# Trying replacements in a minibinder against a DUF4625 protein

The target is a DUF4625 domain-containing protein from Bacteroidota.

Target sequence: MIKVTAFLATVVLLSSCDFKAEVKTSSNAAAVSTSASTSPKIKNGIDLKANGLTVSQAFLIYEDGTLVGDDNTAKVGQKIKMRLVIDGGWEEVEGRVYPGASEKIETNEGDVVLDEKDLFASMETGVAAEDAKLITLSAVITGLDKLHDYFLVTFKVWDKKGKSEVTGSYKLFIK

Starting binder sequence: MEEIEIPYDRFRVYRQGGKLIFILVYETRSNLEVDLTIKIYTAKDEDDEDKVLAEILAEIERLQ

Backbone model:
């Protein structure tokens, strides 16, 4: 006589749907989402964000125009120039544009050694729009009291007649 | 950072940290190219500050 019991064990095949997925949560490299090389013409570890200005190149050169290597290294007293190639986004007023630029330089310890709010403040009549395609912000660190691990250079270029801007930063190593 | 008054239009001198760090800044312009030179001078102690400032002023005279 029977004792009961066909017990159906239901095998739940949960596909392990999580195999991908510790996809990083770091989304701070806000690459504007074209998966093409994210900026072969943005060099020297320059971290920039453009809003309205179209920056096609950003790189460091020495005084003589030779490219700075990816180590961003200069000697004490050696000039570094940052160049931005801006293909568009300026508001033109009668063929002229009115750029502003700021530059801040601080040590890795947070000591501020430069904080210029508008490097173009004296250019009240603007520049020809053609001339605004190339903007150069430069610095020379001379006379160090001690070695710092690096200098953080933070910059902003903006349109005084509109809302377009680019902001960015890079590290500079002086030995 | 505290600016020190000097009688030179192209040059700015700052004191940072109150007394022992001095910063000379000057620029050259050509269109939108702005070249800033930053020189950081450290005095050994408070007795050395006048010597450092004199060195900065001498540098400015060479750059004129």
């Amino acid at each position: 006589m029977i004792k009961v019991t066909a017990f159906l064990a239901t095998v739940v095949l949960l596909s392990s749907c999580d195999f991908k997925a510790e996809v990083k949560t770091s989304s701070n490299a806000a690459a504007v989402s074209t998966s093409a090389s994210t900026s072969p013409k943005i060099k020297n570890g320059i971290d920039l964000k453009a809003n309205g200005l179209t920056v096609s190149q950003a790189f460091l050169i020495y005084e003589d125009g030779t490219l700075v290597g990816d180590d961003n290294t200069a000697k004490v007293g050696q000039k570094i120039k940052m160049r931005l190639v801006i293909d568009g986004g300026w508001e033109e007023v009668e063929g002229r544009v009115y750029p502003g630029a700021s530059e801040k330089i601080e040590t890795n310890e947070g000591d501020v050694v430069l904080d210029e709010k508008d490097l173009f403040a004296s250019m009240e009549t603007g520049v020809a729009a053609e001339d605004a395609k190339l903007i150069t912000l430069s610095a020379v660190i001379t006379g160090l009291d001690k070695l710092h691990d690096y200098f953080l250079v933070t910059f902003k270029v903006w349109d005084k007649k509109g809302k377009s801007e680019v902001t960015g930063s890079y590290k500079l190593f002086i030995k | 950072m505290e600016e020190i008054e000097i009688p030179y239009d192209r040059f700015r001198v700052y004191r940072q940290g109150g007394k022992l760090i001095f910063i000379l800044v000057y620029e050259t312009r050509s269109n939108l190219e702005v070249d800033l030179t930053i020189k950081i001078y450290t005095a050994k102690d408070e007795d050395d500050e006048d010597k450092v400032l004199a060195e900065i002023l001498a540098e400015i005279e060479r750059l004129q």

Every structure and binding change here comes from computation, not from observation in the lab.

1. Q: What does L36Q do to the binder's grip on the target? A: It leaves predicted binding about unchanged. In the binder's third strand, L36 rests against target L119 and forms a backbone hydrogen bond with target S138. Glutamine does the same despite its polar tip, which suggests that this position does not depend on leucine's hydrophobic bulk. The starting design remains the parent sequence, the best so far and the basis for the next trial.

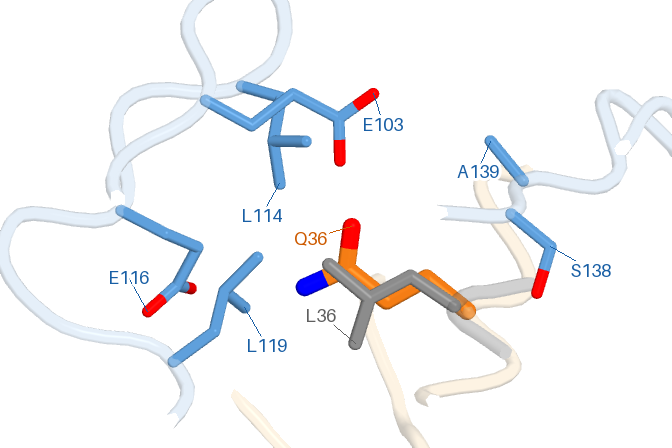
L36Q near target L114, L119 and S138, with the old side chain in gray, the new one in orange and target residues in blue. In every panel, a dashed line is a polar contact in that particular model; the description keeps to bonds found in a majority of the models.

2. Q: How do D35T and L36A alter the way the binder recognises the target? A: Predicted recognition improves. Binder D35 has salt bridges to target K79 and K81 and a hydrogen bond to target S138, whereas threonine simply packs against S138. Alanine at 36 touches target L114 instead of L119 and extends the backbone pairing from S138 to V140. Elsewhere, binder M1 gains contact with target V112 and binder L32 with target D131 and T136, while binder E33 loses its salt bridge to target R83. Smaller side chains may let the strands settle together, though neither replacement can be credited alone. Both enter the parent sequence.

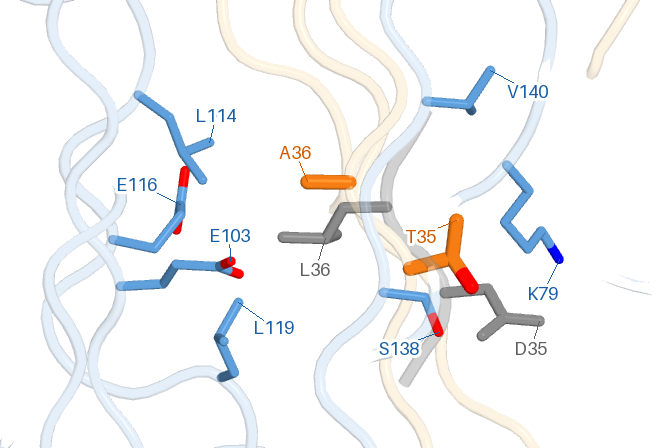
D35T and L36A with target K79, L114, L119, S138 and V140.

3. Q: Does L32V do anything to binding at all? A: Yes, it is predicted to weaken it. L32, in the loop before the binder's third strand, nestles among target P99, F120, M123, V127, D131, A132 and I135. Valine keeps the backbone hydrogen bond to target T136 but no longer reaches P99, M123 or A132. It is probably too short to fill this largely hydrophobic pocket, and a new contact between binder Q16 and target D111 does not compensate. Leucine stays.

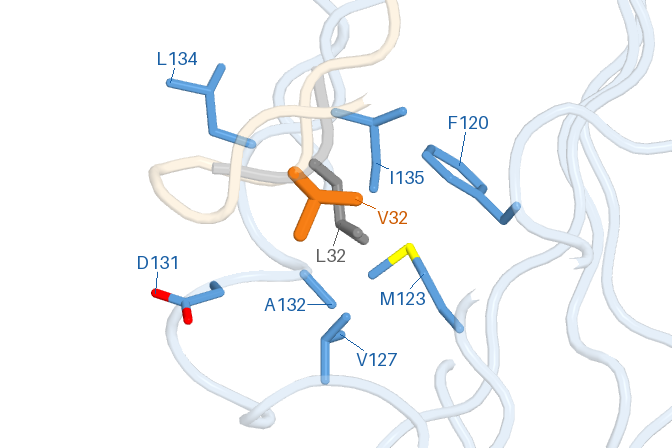
L32V among target F120, M123, V127, A132 and I135.

4. Q: Is the I40Y variant expected to bind the target better or worse? A: Much worse. I40, in the binder's third strand, lies against target V113, L144 and D145, and its backbone bonds to target G143. With tyrosine, the complex has no reliable predicted arrangement, so there are no new contacts to read. A plausible explanation is that the large ring and its hydroxyl do not fit a space suited to isoleucine. The replacement is dropped.

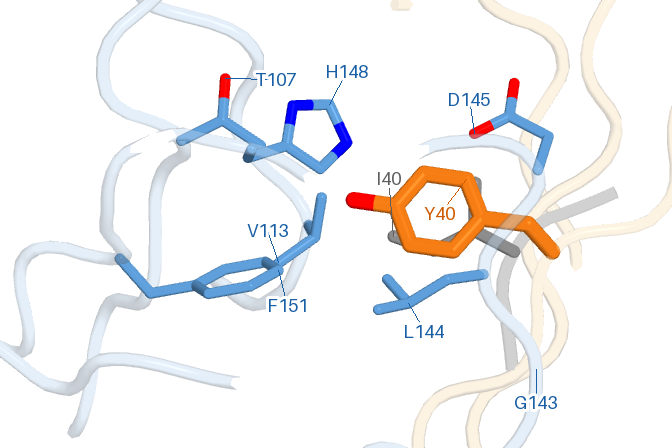
I40Y beside target V113, G143, L144 and D145.

5. Q: Do M1F, R12P and I21A give the target a stronger partner than the parent sequence? A: No, a weaker one is predicted. In the parent, the N-terminal M1 touches target V112, R12 in the first strand forms a salt bridge with target E116, and I21 in the second strand packs against target V113. The variant cannot be placed on the target with confidence. Proline removes a charge and tends to disrupt strands, alanine offers less hydrophobic surface, and phenylalanine adds bulk. Any of these could contribute, and none is kept.

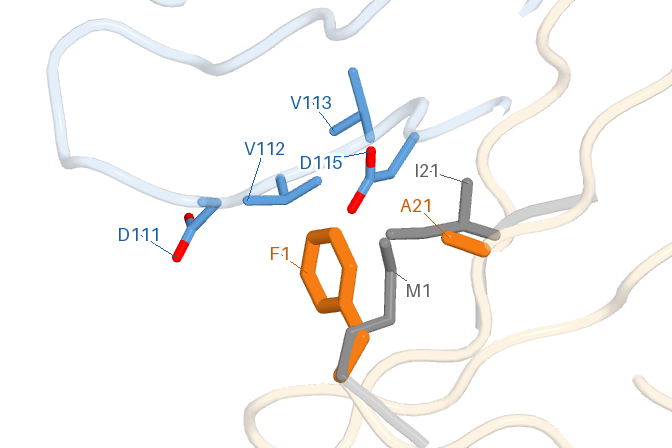
M1F and I21A near target V112 and V113, with the variant laid onto the parent's pose.

6. Q: What does R12A do to binding? A: It impairs predicted binding. Alanine cannot make the salt bridge that binder R12 forms with target E116, and the variant's position on the target becomes uncertain. Since this replacement comes alone, it suggests that the long, positively charged side chain helps anchor the binder's first strand. The parent sequence keeps arginine.

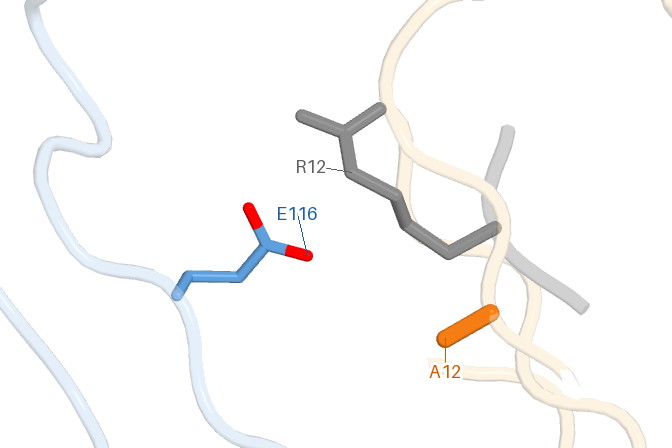
R12A beside target E116, with the variant laid onto the parent's pose.

7. Q: How does K39T affect recognition of the target? A: Recognition worsens in the prediction. K39, in the binder's third strand, lies against target G143. Threonine forms a hydrogen bond to target T142 instead, while nearby binder T37 loses its contact with target V140. The new bond may be worth less than the packing it costs, although the contacts do not settle the cause. Lysine is retained.

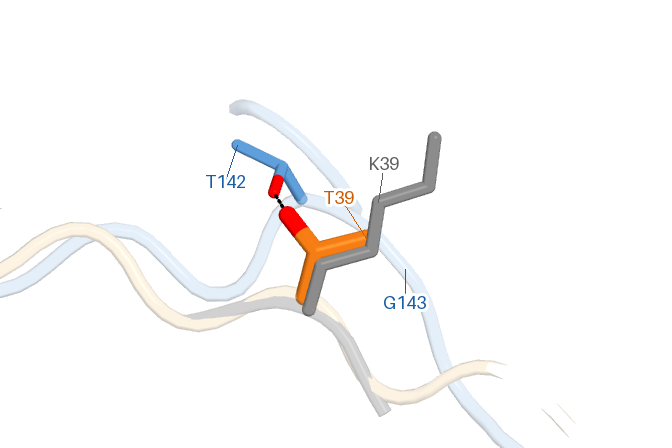
K39T next to target T142 and G143.

8. Q: Do R12Q, K19E and E33R make any difference to binding? A: Yes, they weaken predicted binding greatly. In the parent, R12 pairs with target E116, and K19 in the second strand pairs with target D111 and D145. E33 in the third strand has a salt bridge to target K81, along with contacts to target T136 and S138. The variant yields no trustworthy complex. Neutralising one charge and reversing the others probably trades attraction for repulsion, but the trial cannot apportion the loss. All three are discarded.

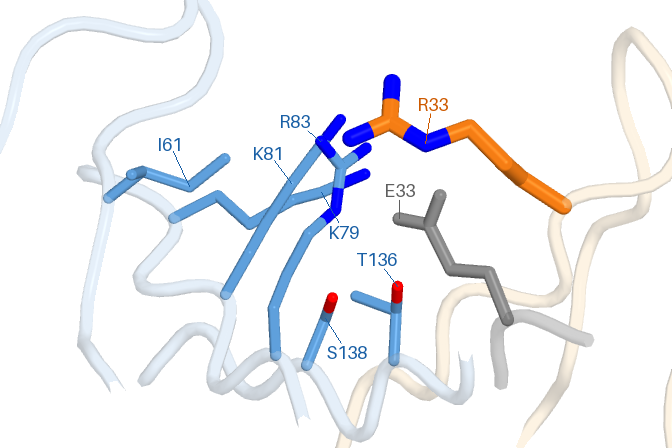
E33R near target K79, K81, R83 and S138, with the variant laid onto the parent's pose.

9. Q: Is the variant with L32M, K39L and I40Y expected to bind better or worse? A: Far worse. The parent's L32 fills the pocket around target F120 and I135, its K39 touches target G143, and its I40 packs against target V113 and L144. No dependable binding arrangement emerges for the variant. I40Y alone causes a large drop in trial 4 and could account for this one, so we learn little about methionine at 32 or leucine at 39. The parent sequence stands.

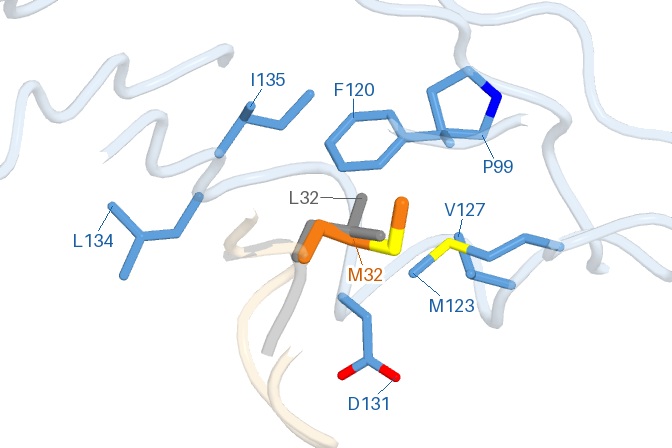
L32M among target F120, M123, V127 and I135, with the variant laid onto the parent's pose.

10. Q: Does V25I give the target a stronger partner than the parent sequence? A: Yes, a much stronger one is predicted. V25, in the binder's second strand, packs against target E116. Isoleucine keeps that contact and also reaches target L119. It shares valine's strand-friendly branching, so its extra carbon probably fills a gap against a hydrophobic neighbour without disturbing the backbone. V25I joins the parent sequence.

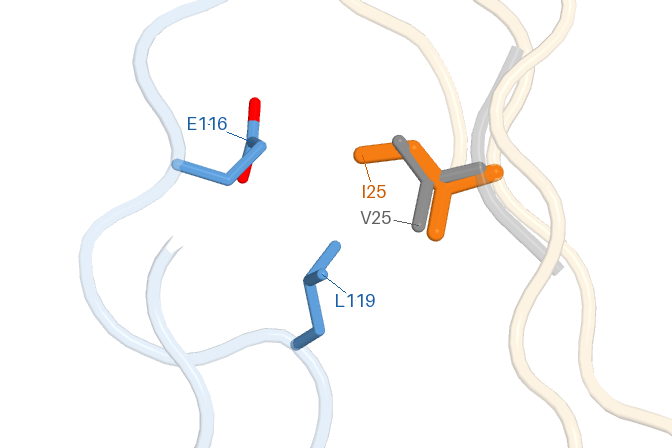
V25I with target E116 and L119.

11. Q: What does L32P do to binding? A: It severely impairs predicted binding. Binder L32 packs against target F120, M123, V127, D131 and I135 and makes a backbone bond to target T136. With proline, the binder docks differently, and residue 32 only grazes target E130, D131, K133 and L134. Like valine, proline lacks leucine's reach, and its ring also constrains the backbone, which may explain the larger loss. It is not carried forward.

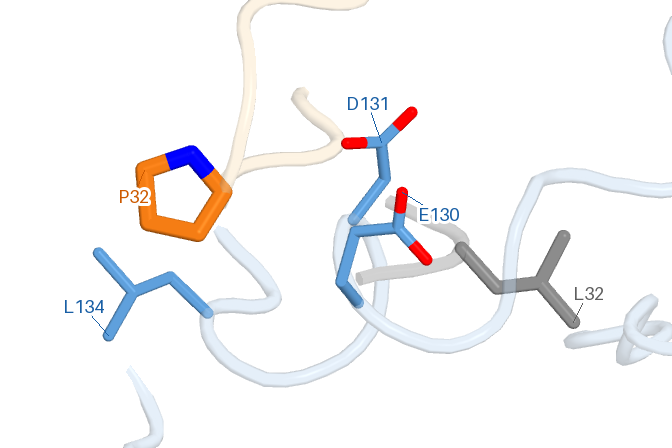
L32P near target E130, D131 and L134, with the parent binder laid onto the new pose.

12. Q: How do I23V and T37S alter recognition of the target? A: Predicted recognition is about the same. In the binder's second strand, valine at 23 touches target L114 just as isoleucine does. In the third strand, serine at 37 only brushes target V140 and T142, as threonine does. Binder L32 also picks up contact with target P99. Each replacement removes a methyl group that appears dispensable, at least in this combination. The parent sequence is left as it is.

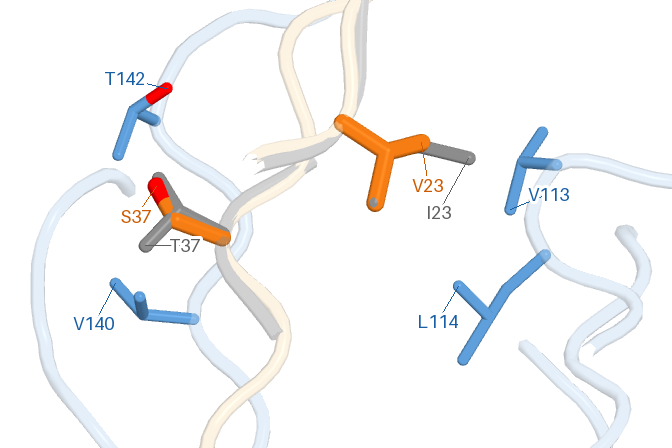
I23V and T37S near target L114, V140 and T142, with the parent binder laid onto the new pose.

13. Q: Does I38F change binding at all? A: Yes, the prediction is far weaker binding. I38, in the binder's third strand, touches target V113 and hydrogen bonds through its backbone to target V140 and T142. Phenylalanine keeps all this and adds contacts with target I105, L114, I141 and F151, while binder K39 gains target T142. However, binder L32 loses target D131 and binder A36 loses target L114. The ring may crowd the interface and unseat the rest of the strand, so touching more residues need not mean fitting better. Isoleucine stays.

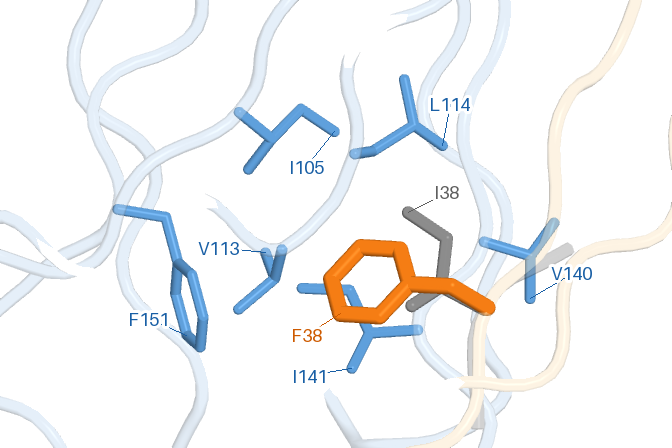
I38F among target I105, V113, L114, I141 and F151.

14. Q: Is the variant with L32P, E33L and A43V expected to bind better or worse? A: Much worse. The binder shifts, and proline at 32 again leaves the pocket and its backbone bond behind. Leucine at 33 touches target R83 and L134, giving up glutamate's salt bridges to target K79 and K81 and its hydrogen bond to S138. Loop position 43 has no consistent target contact either way. Binder R12 gains hydrogen bonds to the backbone of target D118 and L119, but binder M1 loses target V112 and binder K19 loses its salt bridge to target D111. Given trial 11, L32P could explain the drop by itself. None is adopted.

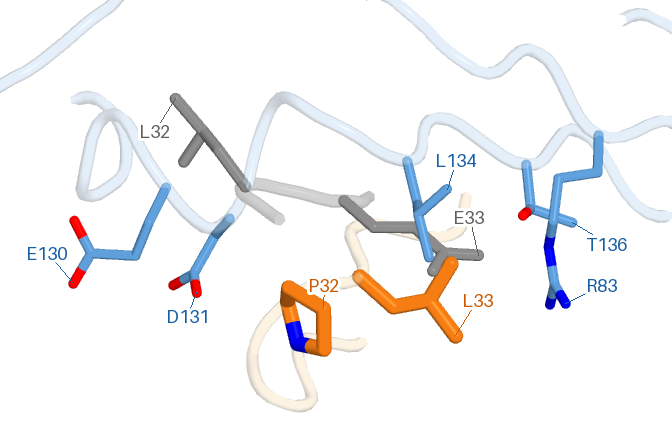
L32P and E33L near target R83, D131, L134 and T136, with the parent binder laid onto the new pose.

15. Q: Does P7G give the target a stronger partner than the parent sequence? A: No, a far weaker one is predicted. Neither proline nor glycine at this binder loop position makes lasting contact with the target, yet the binder docks differently. Direct contacts cannot explain this. Perhaps rigid proline holds the loop in a shape that flexible glycine does not maintain. The parent sequence keeps P7.

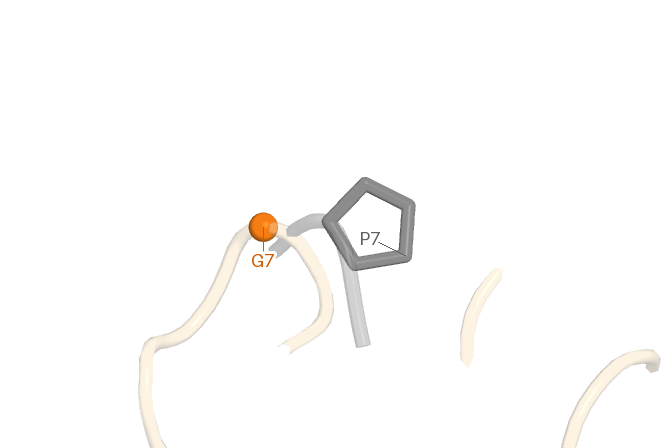
P7G with the parent binder laid onto the new pose and no target residue close enough to draw.

16. Q: What do S30G, N31S and T42K do to binding? A: They greatly enhance predicted binding. Binder loop positions 30 and 31 have no persistent target contact before or after. At the end of the third strand, T42 only skims target D145, whereas lysine packs against it. Binder I38 also gains target I141, while binder E33 loses its salt bridge to target K81. Lysine's charge may suit the acidic D145, though no salt bridge appears, and glycine may ease the turn leading into L32. Their separate effects are unknown, and all three are carried forward.

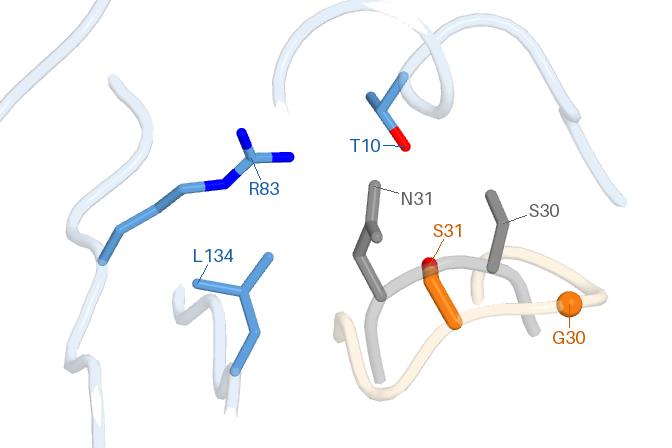
S30G and N31S near target T10, R83 and L134.

The best design overall carries V25I, S30G, N31S, D35T, L36A and T42K. Its modelled interface is confident, and it is predicted to bind far better than the starting design.

Final binder sequence: MEEIEIPYDRFRVYRQGGKLIFILIYETRGSLEVTATIKIYKAKDEDDEDKVLAEILAEIERLQ

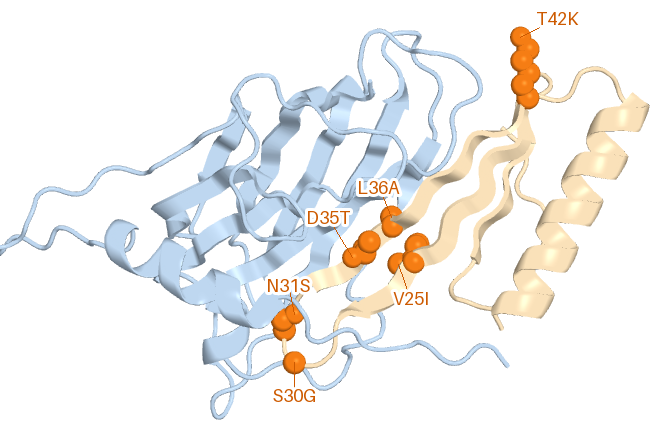
The final complex, with the target in pale blue, the binder in pale orange and side chains that differ from the start as orange spheres.

So what does this target want? The predictions favor a binder strand that pairs backbone to backbone with the target from T136 to D145, supported by well-fitted aliphatic side chains. On the binder, that means leucine at 32 for the pocket around target F120 and I135, isoleucine at 25 to reach target L119, and isoleucine at 38 and 40 against target V113. Threonine at 35 and alanine at 36 do well as a pair, while 23 and 37 tolerate slightly smaller residues.

They also favor complementary charges, most clearly binder R12 against target E116. With evidence only from combined replacements, they support binder K19 and K42 near target D145, binder E33 near target K79, and G30 with S31 in the binder's loop. They argue against aromatic rings at 38 or 40, valine or proline at 32, threonine at 39, charge reversals at 19 and 33 together with loss of R12, and glycine in place of P7, even though that proline makes no steady contact with the target.